Scientist: How does a nanobody grip a mostly helical surface where greasy side chains lie among charged ones? Covering the former pays, but burying the latter without a partner costs. Our target is a bacterial plasmid stabilization protein.

The target sequence is MKFIIRSTARQDILNQFIYLIDQGVPNVASRFVDAVDETISRLTKQPNIGMPKKLKNPRLQGIRKWPVKGFEVVWIYYLVTKDALRVIRVLHGKRDINRILDSERD

The starting nanobody is QVQLVETGGGLVQPGGSLRLSCTASGFDFEPPLETWYRQAPGKQRELVAVIFVDDGRTNYTDSVRGRFTISRDNTKNMVYLQMNSLKPEDTAVYYCNVFLAPSWGQGTQVTVSS

Predicted complex (target, then binder):
């Protein structure tokens, strides 16, 4: 199936990349982006392996989460439609996930 | 559609210099940063250099720091990689890319050989 990375998820990935660059580890930053791509590719082939997550936000009904391979403190939050896997957010697991996602508008 | 065109590669002797150019077009948003990667035969593609579009700051992988310079011409929407003091281990296909658009151009071959 196809995938779509929403603008907020693009910003999440960019922020992690910039953080790693600023820590002086550009090769780790590159590996993180590759790991996100590999993980999304796996999810497009097996979209139901992600764990369902209950949220108060009705716009995100059916949301699932799956960790980034090799960066397992970072999680991909996604929705599955008939035609596409939609990456909603890519968030560090120590953040307040429920608050972030319950306030997600689109 | 995103299009990336790399030019300026060639054959040079060790210690020589090359300047690579990248034209990037077809974006529906301004990319926040631009990158150069390289891939030698049988190896994984590796990051070489980053330039941030908003403030022009740069970062480099350790193997090229002090020898390579990434720069951008905002008026022409062009990205450059000045490569000095070239070594045989710099031999690779060089690719430019923009963040969050993982489409790749054909790249430009750099060969450093005596």
């Amino acid at each position: 199936m196809k995938f779509i990375i929403r603008s907020t998820a693009r910003q999440d990935i960019l922020n992690q990349f910039i953080y790693l660059i600023d820590q002086g580890v550009p090769n780790v930053a590159s590996r993180f982006v590759d790991a996100v791509d590999e993980t999304i590719s796996r999810l497009t082939k097996q979209p139901n392996i992600g764990m369902p997550k209950k949220l108060k936000n009705p716009r995100l009904q059916g949301i699932r989460k799956w960790p980034v391979k090799g960066f397992e403190v970072v999680w991909i939050y996604y929705l599955v439609t008939k035609d596409a896997l939609r990456v909603i957010r890519v968030l560090h697991g120590k953040r307040d996930i429920n608050r972030i996602l319950d306030s997600e508008r689109d | 559609q995103v299009q990336l065109v790399e030019t300026g590669g060639g054959l040079v002797q060790p210690g020589g210099s090359l300047r690579l150019s990248c034209t990037a077009s077809g974006f529906d948003f301004e990319p926040p940063l631009e990158t150069w990667y390289r891939q030698a035969p049988g190896k994984q593609r590796e990051l070489v250099a980053v330039i941030f579009v908003d403030d022009g700051r740069t970062n480099y992988t350790d193997s090229v720091r002090g020898r390579f310079t990434i720069s951008r011409d905002n008026t022409k929407n062009m990205v450059y990689l000045q490569m000095n003091s070239l070594k045989p281990e710099d031999t690779a296909v060089y690719y430019c890319n923009v963040f969050l658009a993982p489409s790749w151009g054909q790249g430009t071959q750099v060969t450093v050989s005596s």

Colleague: Structures and outcomes alike are computed from modelled interfaces, not measured. Numbering runs sequentially along each chain, without an antibody scheme.

Scientist: Take L33->R/V50->I/F52->D in the binder. L33 in CDR1 contacts target L14 and F17. In CDR2, V50 grazes target F17 and I21, and F52 covers I18 and I21. How would you characterise the impact on the bound state?

Colleague: It is predicted to be greatly destabilised, with no reliable binding arrangement. Putting two charges against nonpolar surface is a plausible cause, but the three changes can't be separated. The starting design remains the parent sequence.

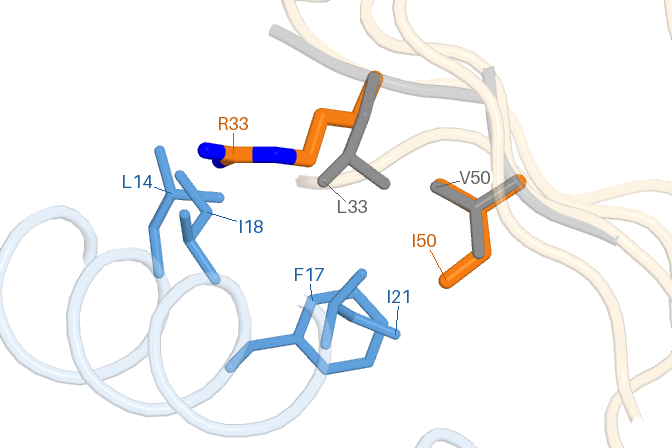
L33->R and V50->I, laid onto the earlier design's pose near target L14, F17, I18 and I21, with old side chains gray, new ones orange and target residues blue. These views use one predicted model apiece and draw its polar contacts as dashes; a bond that most other predictions lack is treated as absent in the text.

Scientist: Consider P32->L/F52->Q/D54->S. Binder P32 in CDR1 touches target L14, F52 covers I18 and I21, and D54 in CDR2 has no lasting contact. Describe the change in predicted affinity.

Colleague: Predicted affinity rises, and this becomes the parent sequence. L32 reaches target R10 as well as L14, Q52 keeps only I18, and S54 stays free. Binder L47 gains target I21, and V50 settles against F17. The surfaces may fit together better, though no single change can take the credit.

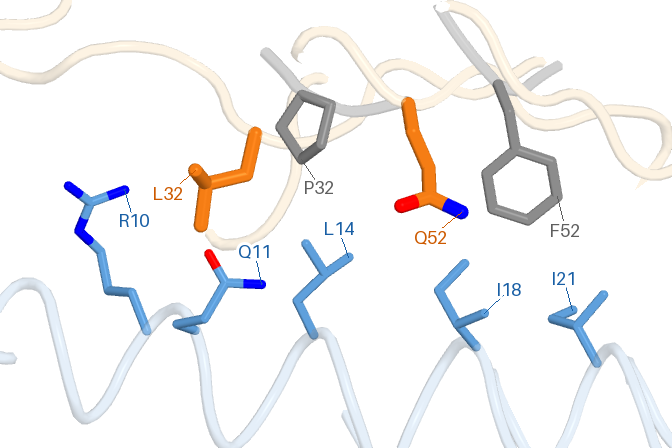
P32->L and F52->Q near target R10, L14, I18 and I21.

Scientist: Binder R57 in CDR2 forms a salt bridge with target D22. Say whether R57->S raises binding.

Colleague: It doesn't; predicted binding is about flat, so the parent sequence keeps R57. Serine makes no stable contact, and binder L47 loses target I21 and P26. Perhaps the bridge is worth little because water solvates both charges well when they are apart.

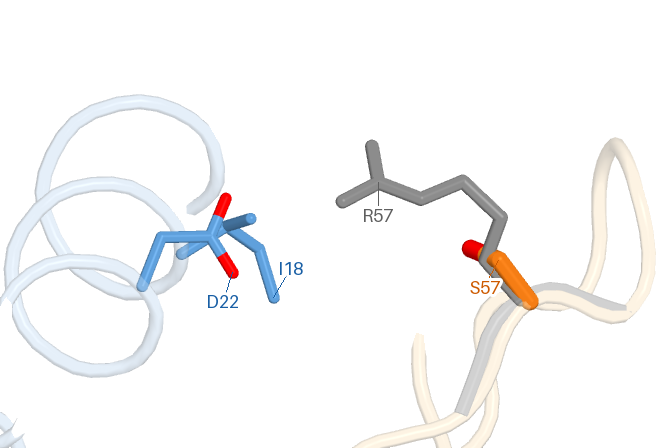
R57->S near target I18 and D22.

Scientist: Binder F99 in CDR3 sits against target I13, L14, F17 and V33. True or false: F99->Y strengthens binding.

Colleague: False; predicted binding gets far weaker, and the complex has no dependable pose. Tyrosine adds only a hydroxyl, but this cluster is nonpolar, so the group probably has too little room or no good partner. F99 stays.

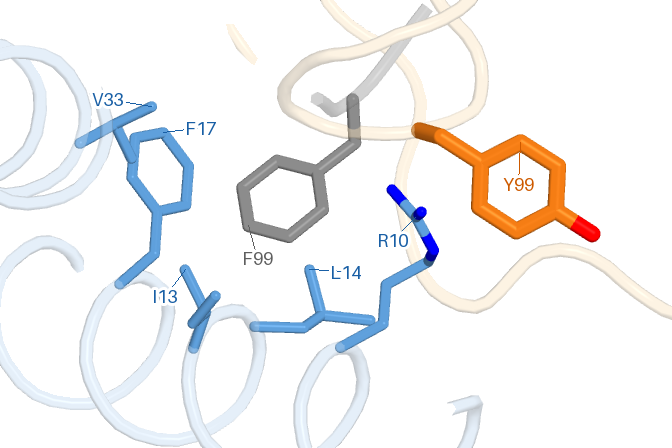
F99->Y near target I13, L14, F17 and V33.

Scientist: Its neighbour L100 contacts target R10 and I13. Does the L100->Y variant bind less well than the parent sequence?

Colleague: Yes, it is predicted to bind less well, so L100 stays. Yet tyrosine keeps both contacts, adds target I5, V33, V36 and D37, and hydrogen-bonds to D37 and, through the backbone, to R10. Binder L33 gains target I18, while L32 loses R10. The contacts don't explain the decline; a longer list of them needn't mean a better fit.

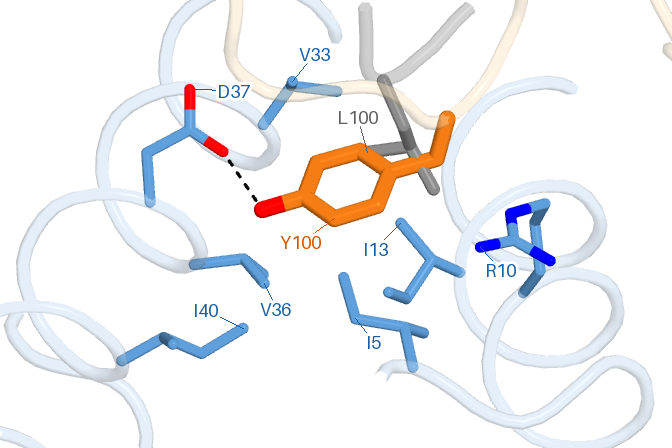
L100->Y near target I5, R10, I13, V33, V36 and D37.

Scientist: Binder F29 in CDR1 touches target R10, L32 touches R10 and L14, and L100 touches R10 and I13. So if I introduce F29->T/L32->Q/L100->M, does binding go down?

Colleague: Yes, predicted binding drops, and none of these is kept. T29 has no lasting contact, Q32 holds target L14 and hydrogen-bonds to Q11, and M100 keeps only I13. Binder N59 gains a hydrogen bond to the backbone of target I21, while L47 loses that residue. All three changed positions let go of R10, which may matter, but their effects are entangled.

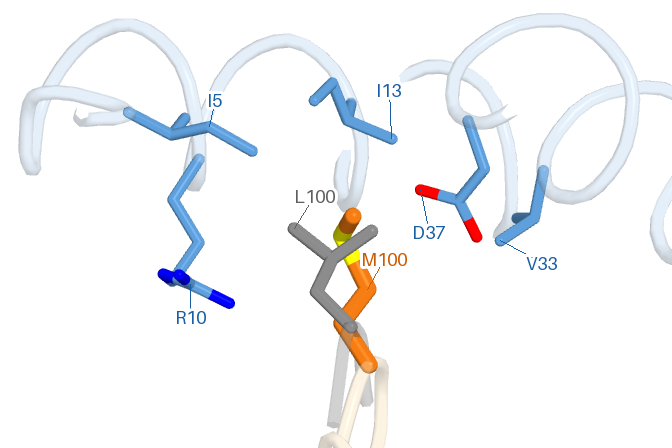
L100->M near target R10, I13 and V33.

Scientist: Return to binder F99, among target I13, L14, F17 and V33. What is the impact of F99->L on the bound state?

Colleague: The modelled bound state is stabilised, and L99 enters the parent sequence. Leucine touches the same residues, although binder L100 loses target R10. A smaller, nonplanar side chain probably fits the cluster more comfortably while remaining nonpolar.

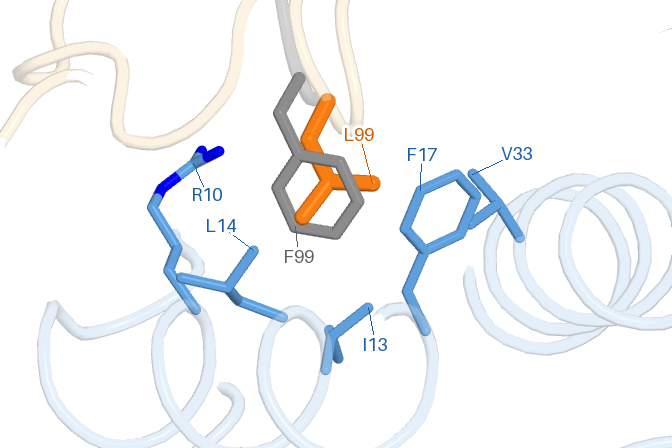
F99->L near target I13, L14, F17 and V33.

Scientist: Binder L33 lies against target L14 and F17. Describe what L33->A does to predicted affinity.

Colleague: It rises, so A33 is carried forward. Alanine only brushes target L14, while binder N59 in CDR2 gains a hydrogen bond to target D22. Removing bulk may let the rest of the binder seat better, even at the price of direct hydrophobic contact.

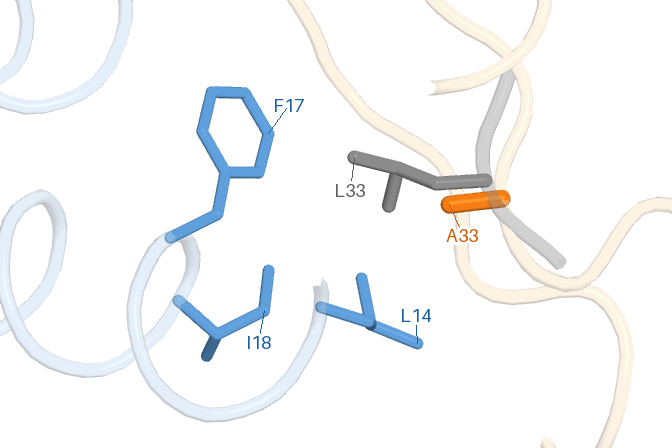
L33->A near target L14, F17 and I18.

Scientist: Binder L99 contacts target I13, L14, F17 and V33. Say whether L99->T raises binding.

Colleague: It doesn't; it lowers predicted binding sharply, and L99 stays. Threonine merely skims target R10 and L14. Binder T35 picks up target F17 and L100 regains R10, without making up the loss. Threonine is probably too short and polar to fill the space.

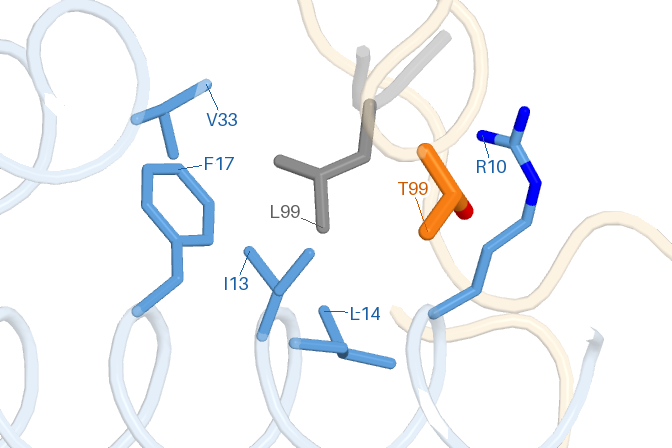
L99->T near target R10, I13, L14, F17 and V33.

Scientist: Binder L32 now touches target R10, Q11 and L14, V50 touches F17, and Q52 touches I18. True or false: L32->I/V50->I/Q52->M strengthens binding.

Colleague: False; predicted binding is much weaker, with no trustworthy pose, so the parent sequence stands. All the new side chains are hydrophobic, which suggests a problem of shape. V50->I also appears in the first variant, which makes it a suspect, but neither variant isolates it.

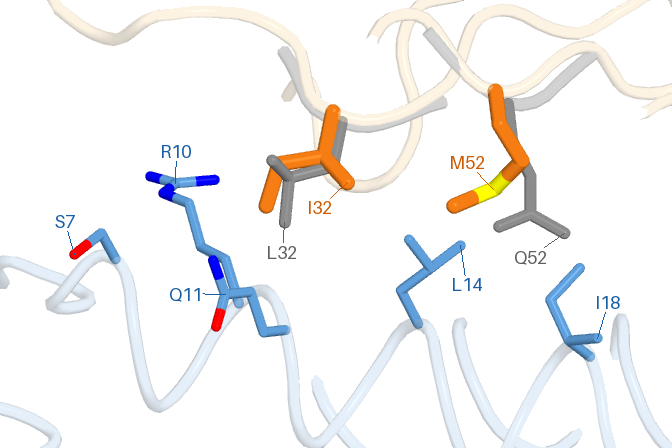
L32->I and Q52->M near target R10, Q11, L14 and I18.

Scientist: With binder L99 still against target I13, L14, F17 and V33, does the L99->Y variant bind less well than the parent sequence?

Colleague: Yes, far less well in the prediction, and it is set aside. Tyrosine touches target I13, L14 and F17 and hydrogen-bonds to the backbone of I13 and L14, but both it and binder L100 lose target V33. Binder T35 gains target F17, and L100 gains R10. Helical backbone is largely hydrogen-bonded already, so the new bonds probably repay little of the cost of accommodating the ring and hydroxyl.

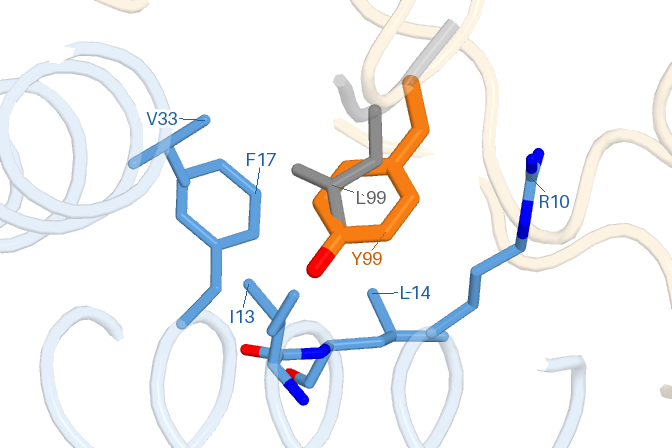
L99->Y near target I13, L14, F17 and V33.

Scientist: Target R10 lies beside that same cluster around binder L99. If I introduce L99->E, does binding go down?

Colleague: Yes, predicted binding drops, and leucine remains. Glutamate leaves the cluster for a salt bridge with target R10. Binder E30 gains a backbone hydrogen bond to R10 and V50 reaches I18, but binder L32 loses target L14 and L100 loses I13. The charge pairing may explain why this fares less badly than threonine or tyrosine, yet it apparently can't replace the nonpolar packing.

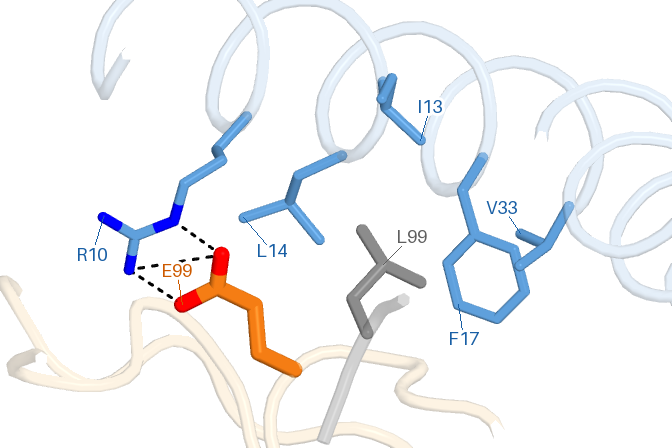
L99->E near target R10, I13, L14, F17 and V33.

Scientist: Binder Q52 rests on target I18. How would you characterise the impact of Q52->R on the bound state?

Colleague: It is predicted to be destabilised, so Q52 stays. Arginine makes no persistent contact. Its charged tip probably prefers water, leaving target I18 without the cover that neutral glutamine provides.

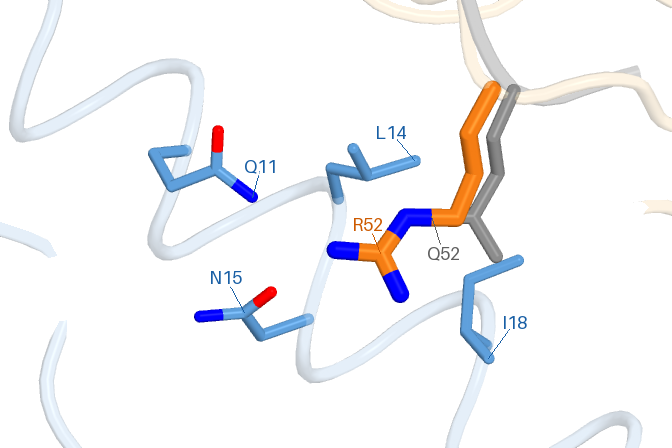
Q52->R near target Q11, L14, N15 and I18.

Scientist: Binder L32 touches target R10, Q11 and L14. Describe the change in predicted affinity from L32->N.

Colleague: Predicted affinity rises, and N32 joins the parent sequence. Asparagine keeps target L14 and hydrogen-bonds to the backbone of R10, while binder V50 gains target I18. A short amide seems to suit this border between polar and nonpolar surface, perhaps because it bonds without adding bulk. The longer glutamine bonds to Q11 instead, but its accompanying changes prevent a clean comparison.

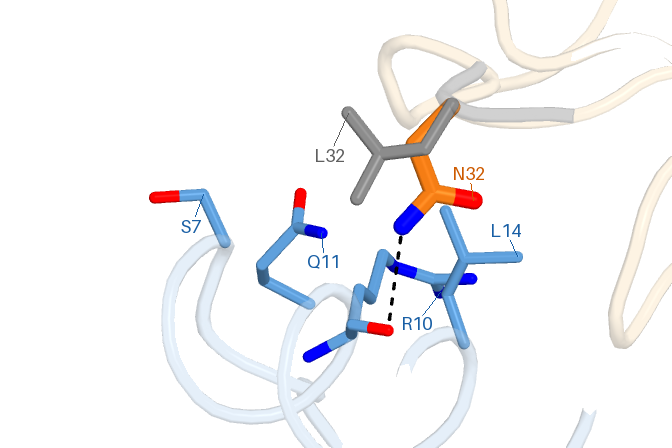
L32->N near target R10, Q11 and L14.

Scientist: Binder F29 touches target R10, A33 touches L14, and L99 touches I13, L14, F17 and V33. Say whether F29->T/A33->W/L99->F raises binding.

Colleague: It doesn't; predicted binding falls steeply, no convincing pose emerges, and nothing is kept. Crowding is plausible, since positions 33 and 99 each do better when trimmed and both grow here. Removing the F29 ring could also contribute.

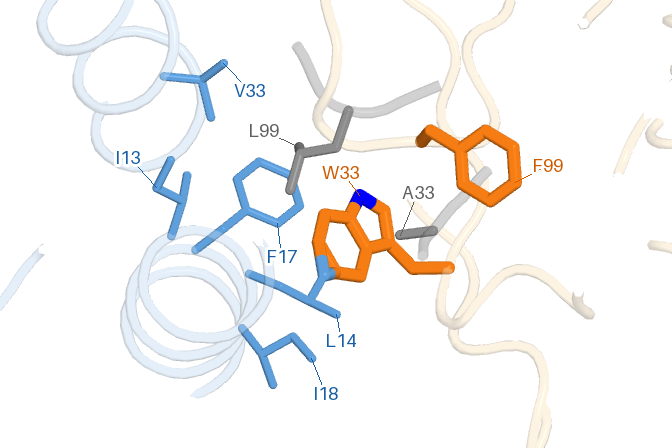
A33->W and L99->F near target I13, L14, F17, I18 and V33.

Scientist: Binder L100 now contacts target I13 and V33. True or false: L100->R strengthens binding.

Colleague: False; predicted binding gets far weaker, and L100 stays. Arginine reaches target I5 and forms a salt bridge with D37, but gives up I13 and V33. The bridge probably can't pay for the lost packing and for placing a charge beside nonpolar residues. Tyrosine also reaches D37 without benefit.

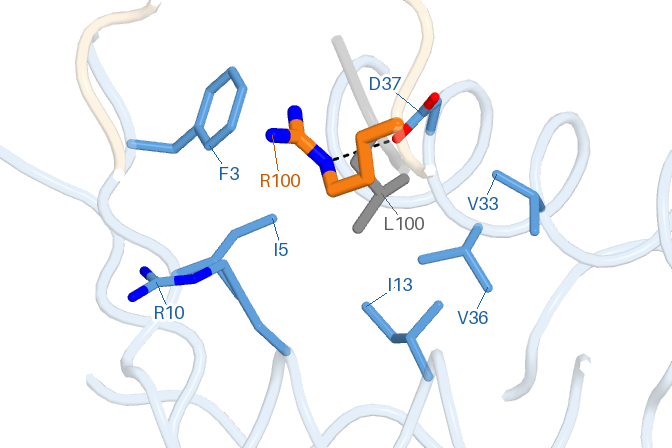
L100->R near target I5, I13, V33 and D37.

Scientist: Which design comes out best overall?

Colleague: The one carrying P32->N/L33->A/F52->Q/D54->S/F99->L. It is predicted to bind far better than the start, with a confidently modelled interface.

Its sequence is QVQLVETGGGLVQPGGSLRLSCTASGFDFEPNAETWYRQAPGKQRELVAVIQVSDGRTNYTDSVRGRFTISRDNTKNMVYLQMNSLKPEDTAVYYCNVLLAPSWGQGTQVTVSS

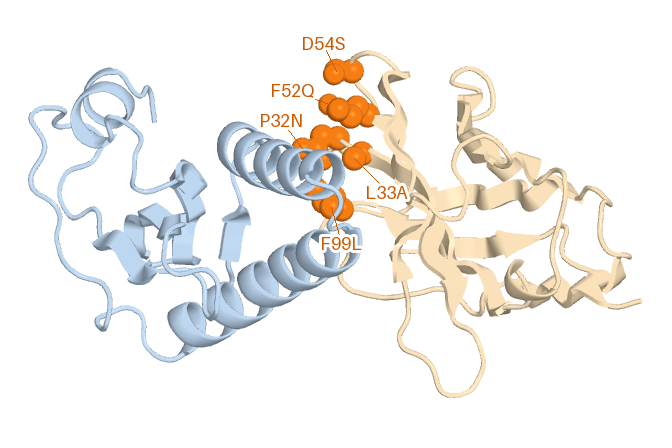
The whole final complex, with the target pale blue, the binder pale orange and side chains that differ from the start as orange spheres.

Scientist: So what does this target want from a binder?

Colleague: The predictions favor well-fitted cover of its hydrophobic helical surface. In CDR3, leucine at 99 meets target I13, L14, F17 and V33, and leucine at 100 backs it up on I13 and V33. In CDR1, they favor a small residue at 33 and a short amide at 32, both beside target L14, with F29 retained against R10.

In CDR2, binder V50 covers target F17 and I18, neutral Q52 lies on L14 and I18, and N59 touches I21 and hydrogen-bonds to D22, while R57 seems dispensable. The framework takes part too, with binder L47 on target F17 and I21, T61 on P26, and Y37 hydrogen-bonded to S30.

The predictions argue against hydroxyls or charge at 99, tyrosine or arginine at 100, arginine at 52, and bulk at 33. Above all, they disfavor trading the nonpolar fit at 99 and 100 for a new salt bridge or hydrogen bond.